The target is a DUF3137 domain-containing protein from Chitinophagaceae, and the sequence used here may be just one domain of it. The site lies mostly on its β-strands, with some adjoining loops.

Target sequence: MFLFRKNGRKTFTDMEWGIMIDRARHYFISDPQLQMGSFYFSPGQSVGIFLDSKLLINARHNKSYDYFYELRNLNNGAHVGELGILKSVSLSLRASIDIIHQEPYKWKLKSFYSSSLFKRRRIDFAGLLMNGHEEASLSWEFKEKLYFTDMVSELPREGEISMTNPGNHWLLFVLMFMMEMEFHWRDETD

Starting design, a helical minibinder of 63 residues: SEKERKMKEVKAEIKKLAKELKAKGGKDSNLISKINLLYFALQALDEDDFENAQIFVDAAKAL

The two are predicted to dock like this:
Amino acid sequence: MFLFRKNGRKTFTDMEWGIMIDRARHYFISDPQLQMGSFYFSPGQSVGIFLDSKLLINARHNKSYDYFYELRNLNNGAHVGELGILKSVSLSLRASIDIIHQEPYKWKLKSFYSSSLFKRRRIDFAGLLMNGHEEASLSWEFKEKLYFTDMVSELPREGEISMTNPGNHWLLFVLMFMMEMEFHWRDETD
Amino acid sequence: SEKERKMKEVKAEIKKLAKELKAKGGKDSNLISKINLLYFALQALDEDDFENAQIFVDAAKAL
């Protein structure tokens, strides 16, 4: 089981070149042996790094999708897959992930809400399904406490990833990318 | 310091590529990708992650 947490360090913005570019959202990743990796997200380009695995997720145009990405192995520059996303009016994103030499994956997200007098919680569970079987899953929780005088506090994003094959680090990065795309897509429509 | 020197080098390369991108009307996906990777390098350097910074610099050169 891998753990991830958002890097809480302030990003810097550089306007010197006439372009204001928001810094990437950065996550630290760890496995049970405390080996460390990173995931850097931006809507146009993302990079996952864990041990010798380095994946670039790079935006491309494809008329069949609302968002389309090429997956490249940064170690050798090879094209290793594609990721196509369609917006949904009533639900989470629909996504298909094709990785070379593997059967296609489908993205699935479920959100669970619970509340009590002093707490509000949302837990998201996501999966990459191959032939109806969940090969990788991601969970994250928003913990919001409504104290007597407090409104809502933001907590650092953190969660867990489980994979049938823990060595398939590309699914690790694809899961984290899709998690961020769920947030990004909603921000753009608002 | 070495961190400051490396950050100055990466910023200079971004500036060079940004001028090239502007000369092409802002429509060169390869240059945009190089610039984005170099911004990831600056973020890694700011966090003293020299290993990841070098990965991003090397990736930008390889594009």
């Amino acid at each position: 089981m891998f753990l991830f947490r958002k890097n809480g360090r302030k990003t810097f913005t550089d306007m010197e070149w006439g372009i204001m570019i928001d810094r990437a959202r950065h996550y630290f990743i760890s496995d049970p042996q405390l080996q460390m990796g990173s995931f850097y997200f931006s809507p146009g380009q993302s990079v996952g790094i864990f041990l010798d695995s380095k994946l670039l997720i790079n935006a491309r145009h494809n008329k069949s999708y609302d968002y389309f990405y090429e997956l490249r192995n940064l170690n050798n520059g090879a094209h290793v897959g594609e990721l196509g996303i369609l917006k949904s009016v009533s639900l989470s994103l629909r996504a298909s992930i094709d990785i070379i030499h593997q059967e296609p994956y489908k993205w699935k997200l479920k959100s669970f809400y619970s509340s009590s007098l002093f707490k509000r919680r949302r837990i998201d569970f996501a999966g990459l399904l191959m032939n109806g079987h969940e090969e990788a899953s991601l969970s994250w929780e928003f913990k919001e406490k409504l104290y007597f005088t407090d409104m809502v506090s933001e907590l650092p994003r953190e969660g867990e990833i489980s994979m049938t094959n823990p060595g398939n680090h590309w699914l690790l990065f694809v899961l984290m990318f899709m998690m961020e795309m769920e947030f990004h897509w909603r921000d753009e429509t608002d | 310091s070495e961190k400051e020197r490396k950050m100055k080098e990466v910023k200079a390369e971004i500036k060079k590529l940004a001028k090239e991108l502007k000369a092409k009307g802002g429509k060169d996906s390869n240059l945009i990708s190089k610039i984005n990777l170099l911004y990831f390098a600056l973020q890694a350097l700011d966090e003293d992650d020299f290993e990841n910074a070098q990965i991003f610099v090397d990736a930008a050169k390889a594009l």

Every structure below, and every gain, loss or tie, is estimated by computation rather than measured. Each step mutates the baseline, the best design so far, and is compared with it. Mutations are always in the binder, and target residues are identified as such.

Problem 1. Q43, in the second helix, packs against target R23 and Y40 and hydrogen-bonds to the backbone of target A24. What does Q43E do?

Solution. The modelled interaction gets weaker. E43 keeps only the contact with target Y40. Glutamate has no side-chain hydrogen-bond donor, which probably costs it the backbone bond.

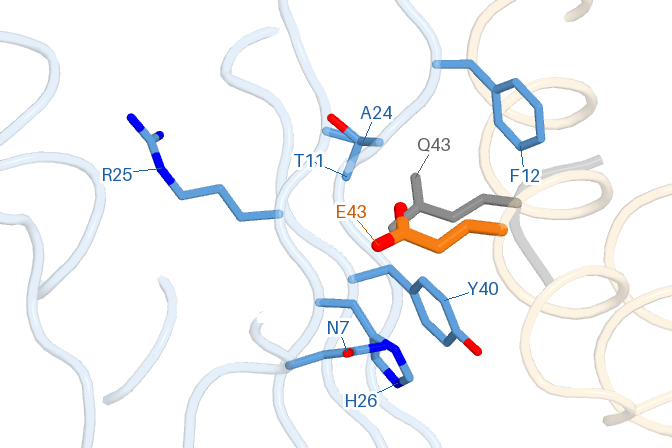
Q43E near target A24, H26 and Y40, with the old side chain gray, the new one orange and target residues blue. Dashes in these pictures mark polar contacts in a single prediction; some don't hold up in repeat predictions, and the text doesn't count them.

Problem 2. D46, in the second helix, forms a salt bridge and a backbone hydrogen bond with target R9 and touches target F12. I55, in the third, rests on target I49 and K54. How does D46Y+I55Y fare?

Solution. It is far inferior by the score. Y46 merely packs on target R9, although binder E47 picks up a salt bridge there, and Y55 shifts to target L74. Lost charge pairing or excess bulk could be responsible.

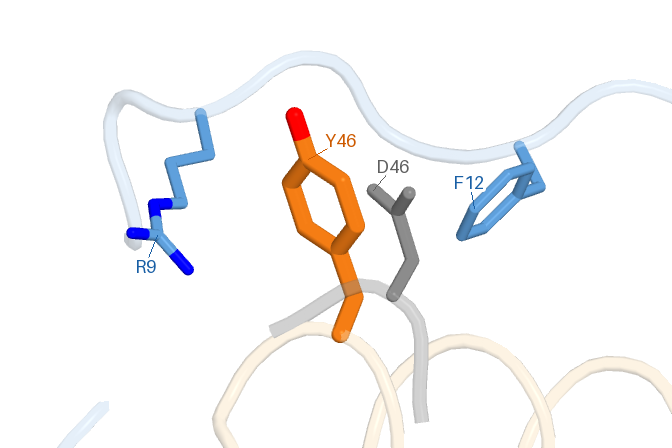
D46Y beside target R9 and F12.

Problem 3. Q43 lies by target R23, A24 and Y40, loop residue D48 has no lasting contact, and third-helix F56 packs on target Y40, V47 and I49. What follows from Q43W+D48E+F56L?

Solution. The modelled interaction gets stronger, and this becomes the baseline. W43 spreads over target T11, A24, R25 and H26, L56 keeps target Y40 and V47, and E48 stays unengaged. The broad indole ring is a plausible contributor, but no mutation is isolated.

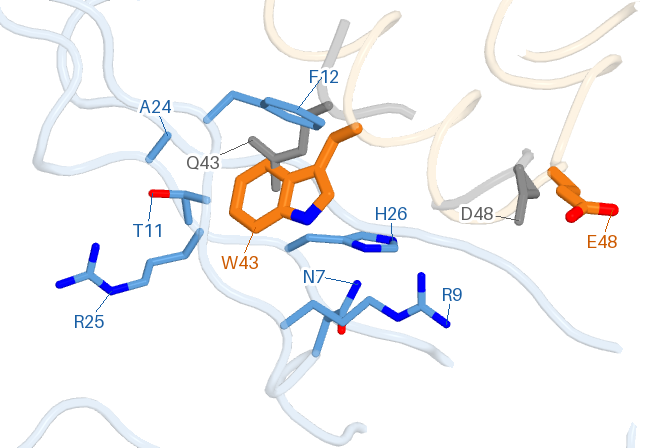
Q43W and D48E, with target T11, A24, R25 and H26.

Problem 4. A18, in the first helix, touches target W17, while W43 covers target T11 and A24 through H26. What about A18F+W43Q?

Solution. The score is essentially unchanged, so the baseline stays. F18 reaches target E16 as well as W17, while Q43 retains only target H26. A gain may offset a loss, or tryptophan may matter less than its contacts suggest.

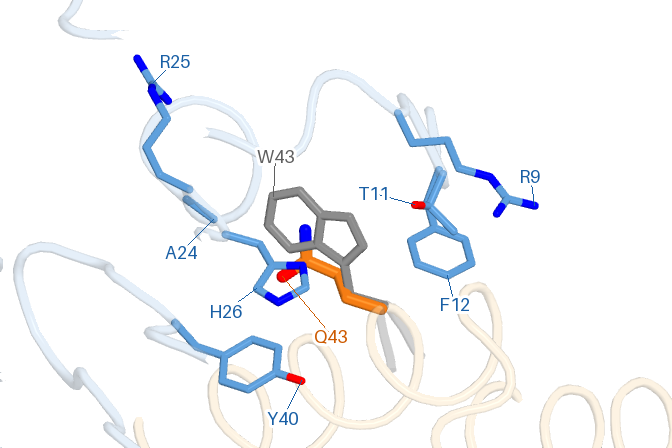
W43Q near target T11, A24, R25 and H26.

Problem 5. K34, in the second helix, makes no steady contact with the target. Does K34H matter?

Solution. It is about level by the score and is not kept. H34 does not engage the target either, which probably explains the tie.

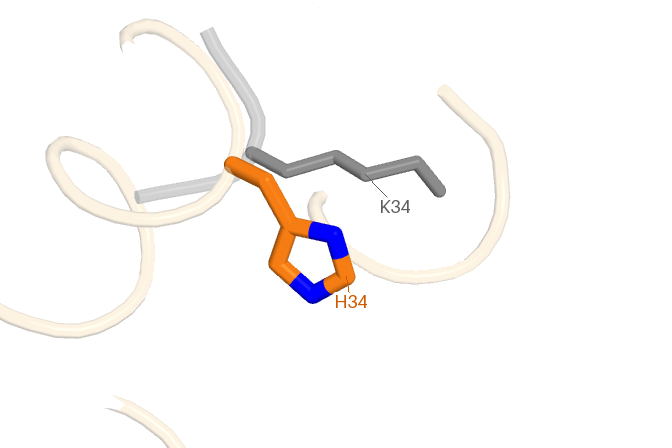
K34H, with no target residue near enough to draw.

Problem 6. Second-helix F40 lies on target Y40, F41 and S42, and binder L56 on target Y40 and V47. What is the effect of F40L+L56Y?

Solution. The modelled interaction gets much weaker, and the binder can no longer be placed with confidence. Both positions face target Y40, so reshaping them together may spoil a shared hydrophobic fit. Neither can be blamed alone.

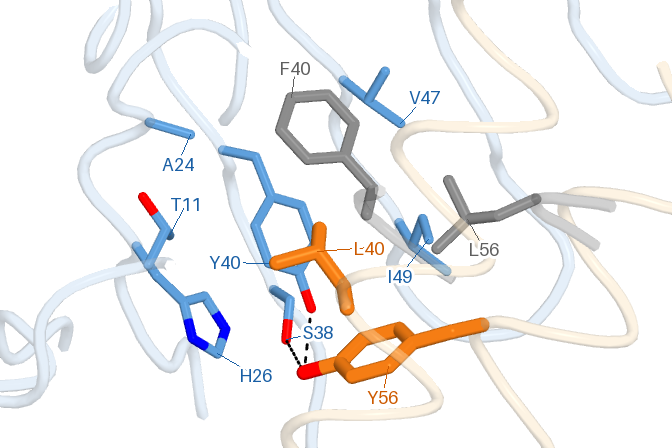
F40L and L56Y around target Y40, V47 and I49.

Problem 7. Starting again from F40 against target Y40, F41 and S42, what does F40I do alone?

Solution. The score hardly moves, and F40 stays. I40 packs on target Y40 and V47, and binder W43 adds target F12 and Y40. An aromatic ring seems dispensable here if another hydrophobic group fills in.

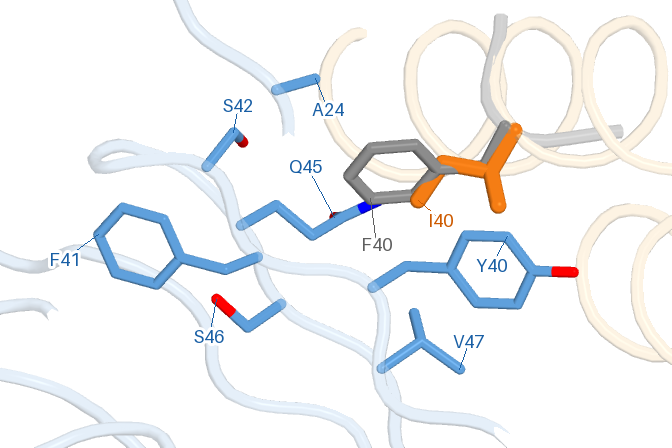
F40I near target Y40, F41, S42 and V47.

Problem 8. A18 touches target W17, and second-helix I35 touches target I19. E47, further along that helix, hydrogen-bonds to target N7 and forms a salt bridge with target R9. How does A18G+I35R+E47R compare?

Solution. It roughly ties with the baseline, which is retained. G18 only grazes target W17, R35 meets target M20, and R47 packs on target F28 and hydrogen-bonds to target Y40. These new partners may compensate for the lost salt bridge.

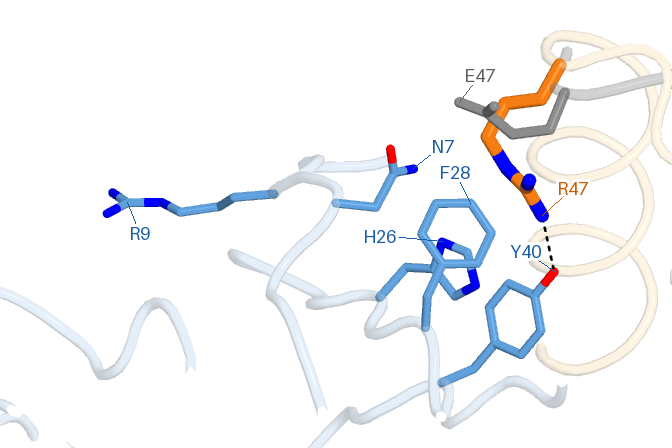
E47R among target N7, R9, F28 and Y40.

Problem 9. I14 and A18, a turn apart in the first helix, both rest on target W17. What comes of I14F+A18S?

Solution. The modelled interaction is about as strong as before, and neither mutation is kept. F14 moves to target I19, S18 loses steady contact, and binder K11 meets target W17. This edge of the interface appears adaptable.

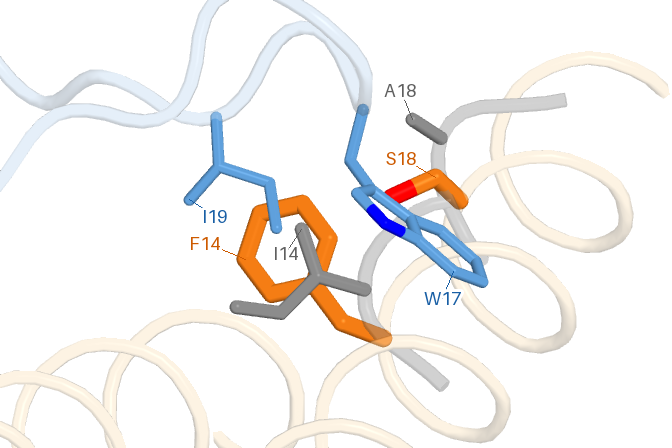
I14F and A18S beside target W17 and I19.

Problem 10. N36, in the second helix, packs on target Q45, and D46 holds target R9 through a salt bridge and a backbone hydrogen bond. What does N36T+D46E bring?

Solution. The pair is superior by the score and is carried forward. T36 touches target I21 as well as Q45, E46 pairs with target K10, and binder W43 gains target G8 and F12. Threonine's methyl may suit the isoleucine, and the longer acid the lysine, but their shares are unknown.

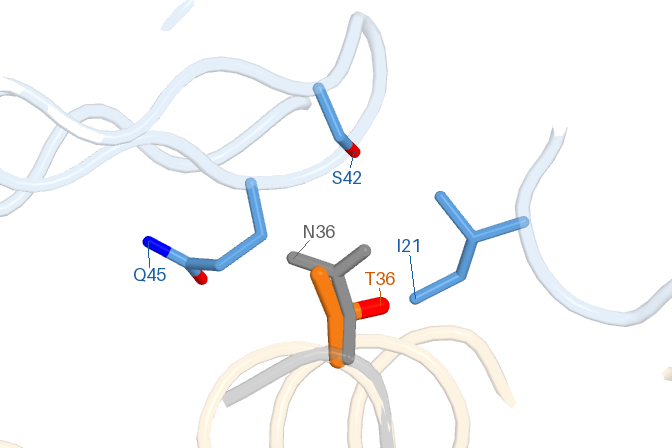
N36T near target I21, S42 and Q45.

Problem 11. First-helix L21 has no steady target contact. Second-helix L37 packs on target Q45 and L56, and the binder's own L56 on target Y40 and V47. How does L21V+L37P+L56G turn out?

Solution. It is far inferior by the score, with no reliable placement on the target. Proline disrupts helices and glycine removes a packing side chain, so both fold and interface may suffer.

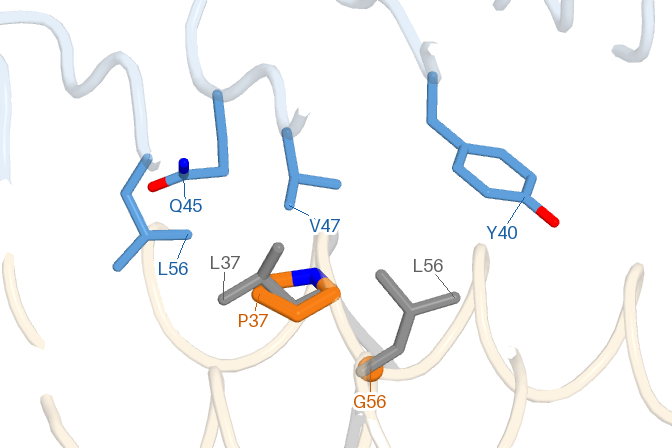
L37P and L56G laid onto the baseline's pose, with target Y40, Q45, V47 and L56.

Problem 12. E46 pairs with target K10, E47 hydrogen-bonds to target N7, and third-helix N52 hydrogen-bonds to target S38. What happens with E46D+E47I+N52R?

Solution. The modelled interaction gets weaker. D46 returns to target R9 and F12, I47 packs on target R9 and F28, and R52 bonds to the backbone of target M36 while touching target G37 and I49. The replacements may be worth less than the original polar links, though the contacts do not single out a cause.

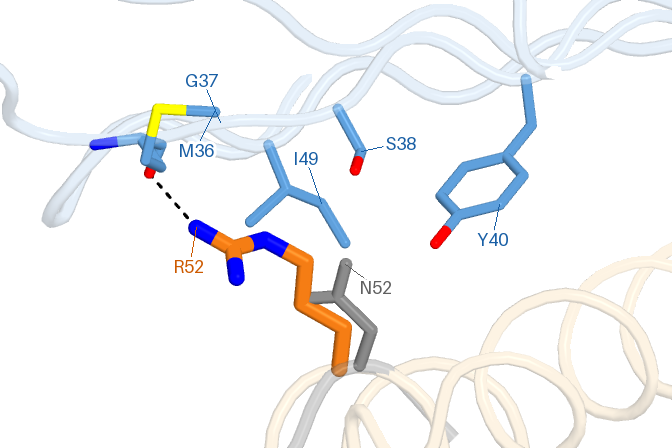
N52R near target M36, G37, S38 and I49.

Problem 13. S33, early in the second helix, touches and hydrogen-bonds to target Q45. What does S33T change?

Solution. The mutant is superior by the score and becomes the baseline. T33 keeps target Q45, adds a hydrogen bond to target N58 and packs on target L56. Binder S29 also gains a hydrogen bond to target R60. Threonine likely helps by preserving the hydroxyl while offering a methyl to the leucine.

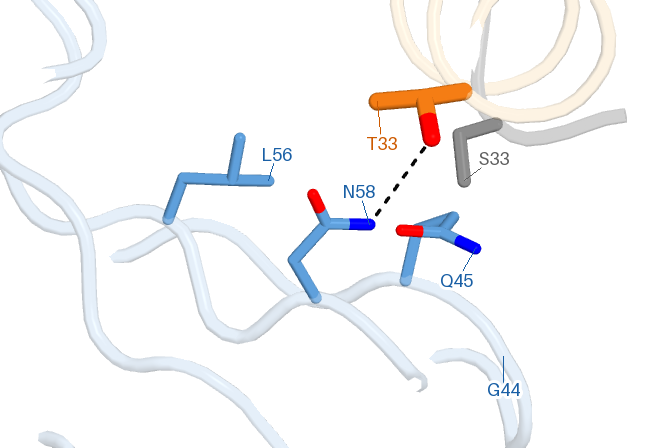
S33T beside target Q45, L56 and N58.

Problem 14. A18 touches target W17 and I19, second-helix Y39 lies across target F12, I19 and I21, and E47 bonds to target N7. Where does A18I+Y39I+E47Y land?

Solution. By the score it is inferior. I18 has no lasting contact, I39 keeps the target isoleucines but loses F12, and Y47 trades its hydrogen bond for packing on target R9. Any of these losses could contribute.

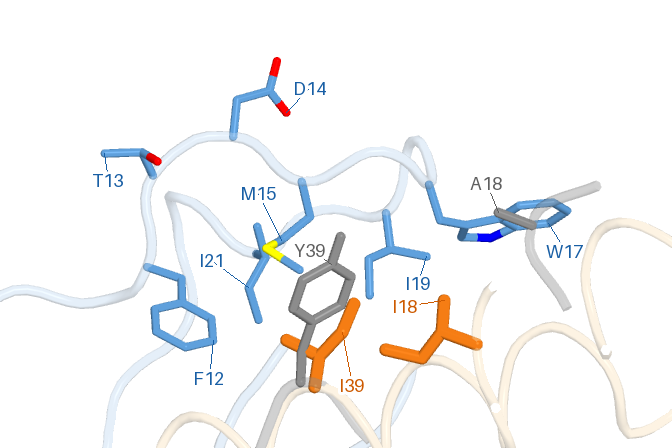
Y39I and A18I near target F12, W17, I19 and I21.

Problem 15. T33 bonds to target Q45 and N58 and packs on target Q45 and L56, while T36 touches target I21 and Q45. What results from T33S+T36Y?

Solution. The modelled interaction gets weaker. S33 keeps the hydrogen bonds but loses the packing, and Y36 adds target G44. Removing the methyl at 33 is a likely cause, given step 13, so tyrosine's own effect is unclear.

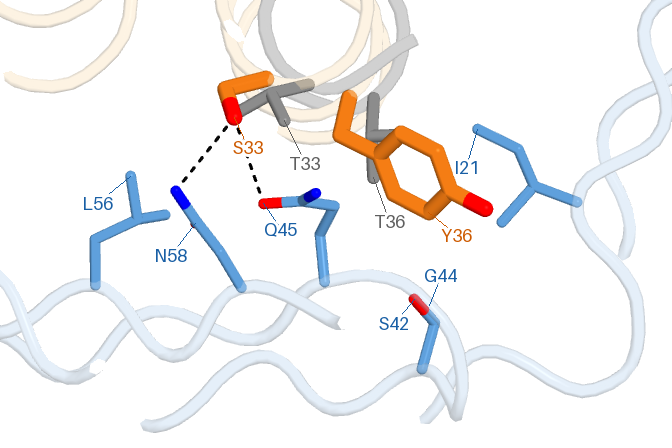
T33S and T36Y near target I21, G44, Q45, L56 and N58.

The best design is that of step 13, carrying S33T+N36T+Q43W+D46E+D48E+F56L. It is far superior to the start by the score, and its interface is predicted with confidence.

Final design: SEKERKMKEVKAEIKKLAKELKAKGGKDSNLITKITLLYFALWALEEEDFENAQILVDAAKAL

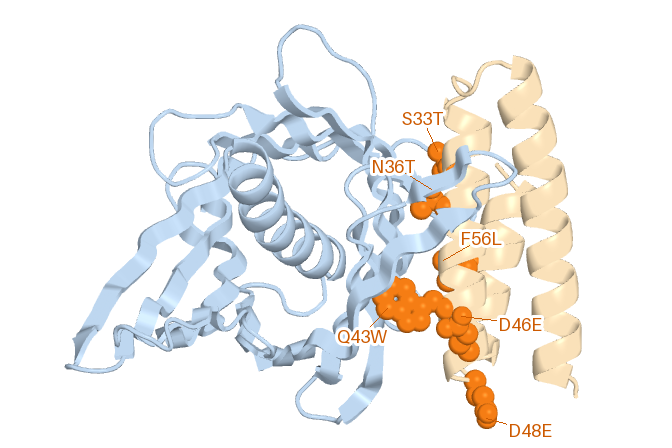
The final complex, with the target pale blue, the binder pale orange and the side chains that differ from the start as orange spheres.

The predictions favor an interface carried mainly by the second helix and supported by the third. The clearest preference is threonine at binder position 33, bonding to target Q45 and N58 and packing on target L56. Hydrophobic side chains at binder 39, 40, 55 and 56 cover target F12, I19, I21, Y40, V47 and I49, with phenylalanine or isoleucine serving at 40. Threonine at 36, tryptophan at 43 against target G8 to K10 and A24 to H26, and glutamate at 46 facing target K10 are also favored, though each arrived with other mutations. Binder positions 14, 18 and 34 look more tolerant.

The predictions disfavor glutamate at 43 and, in the combinations tried, tyrosines at 46 and 55, leucine at 40 with tyrosine at 56, and proline at 37 with glycine at 56. They also caution against giving up the hydrogen bonds of binder 47 and 52 to target N7 and S38 together.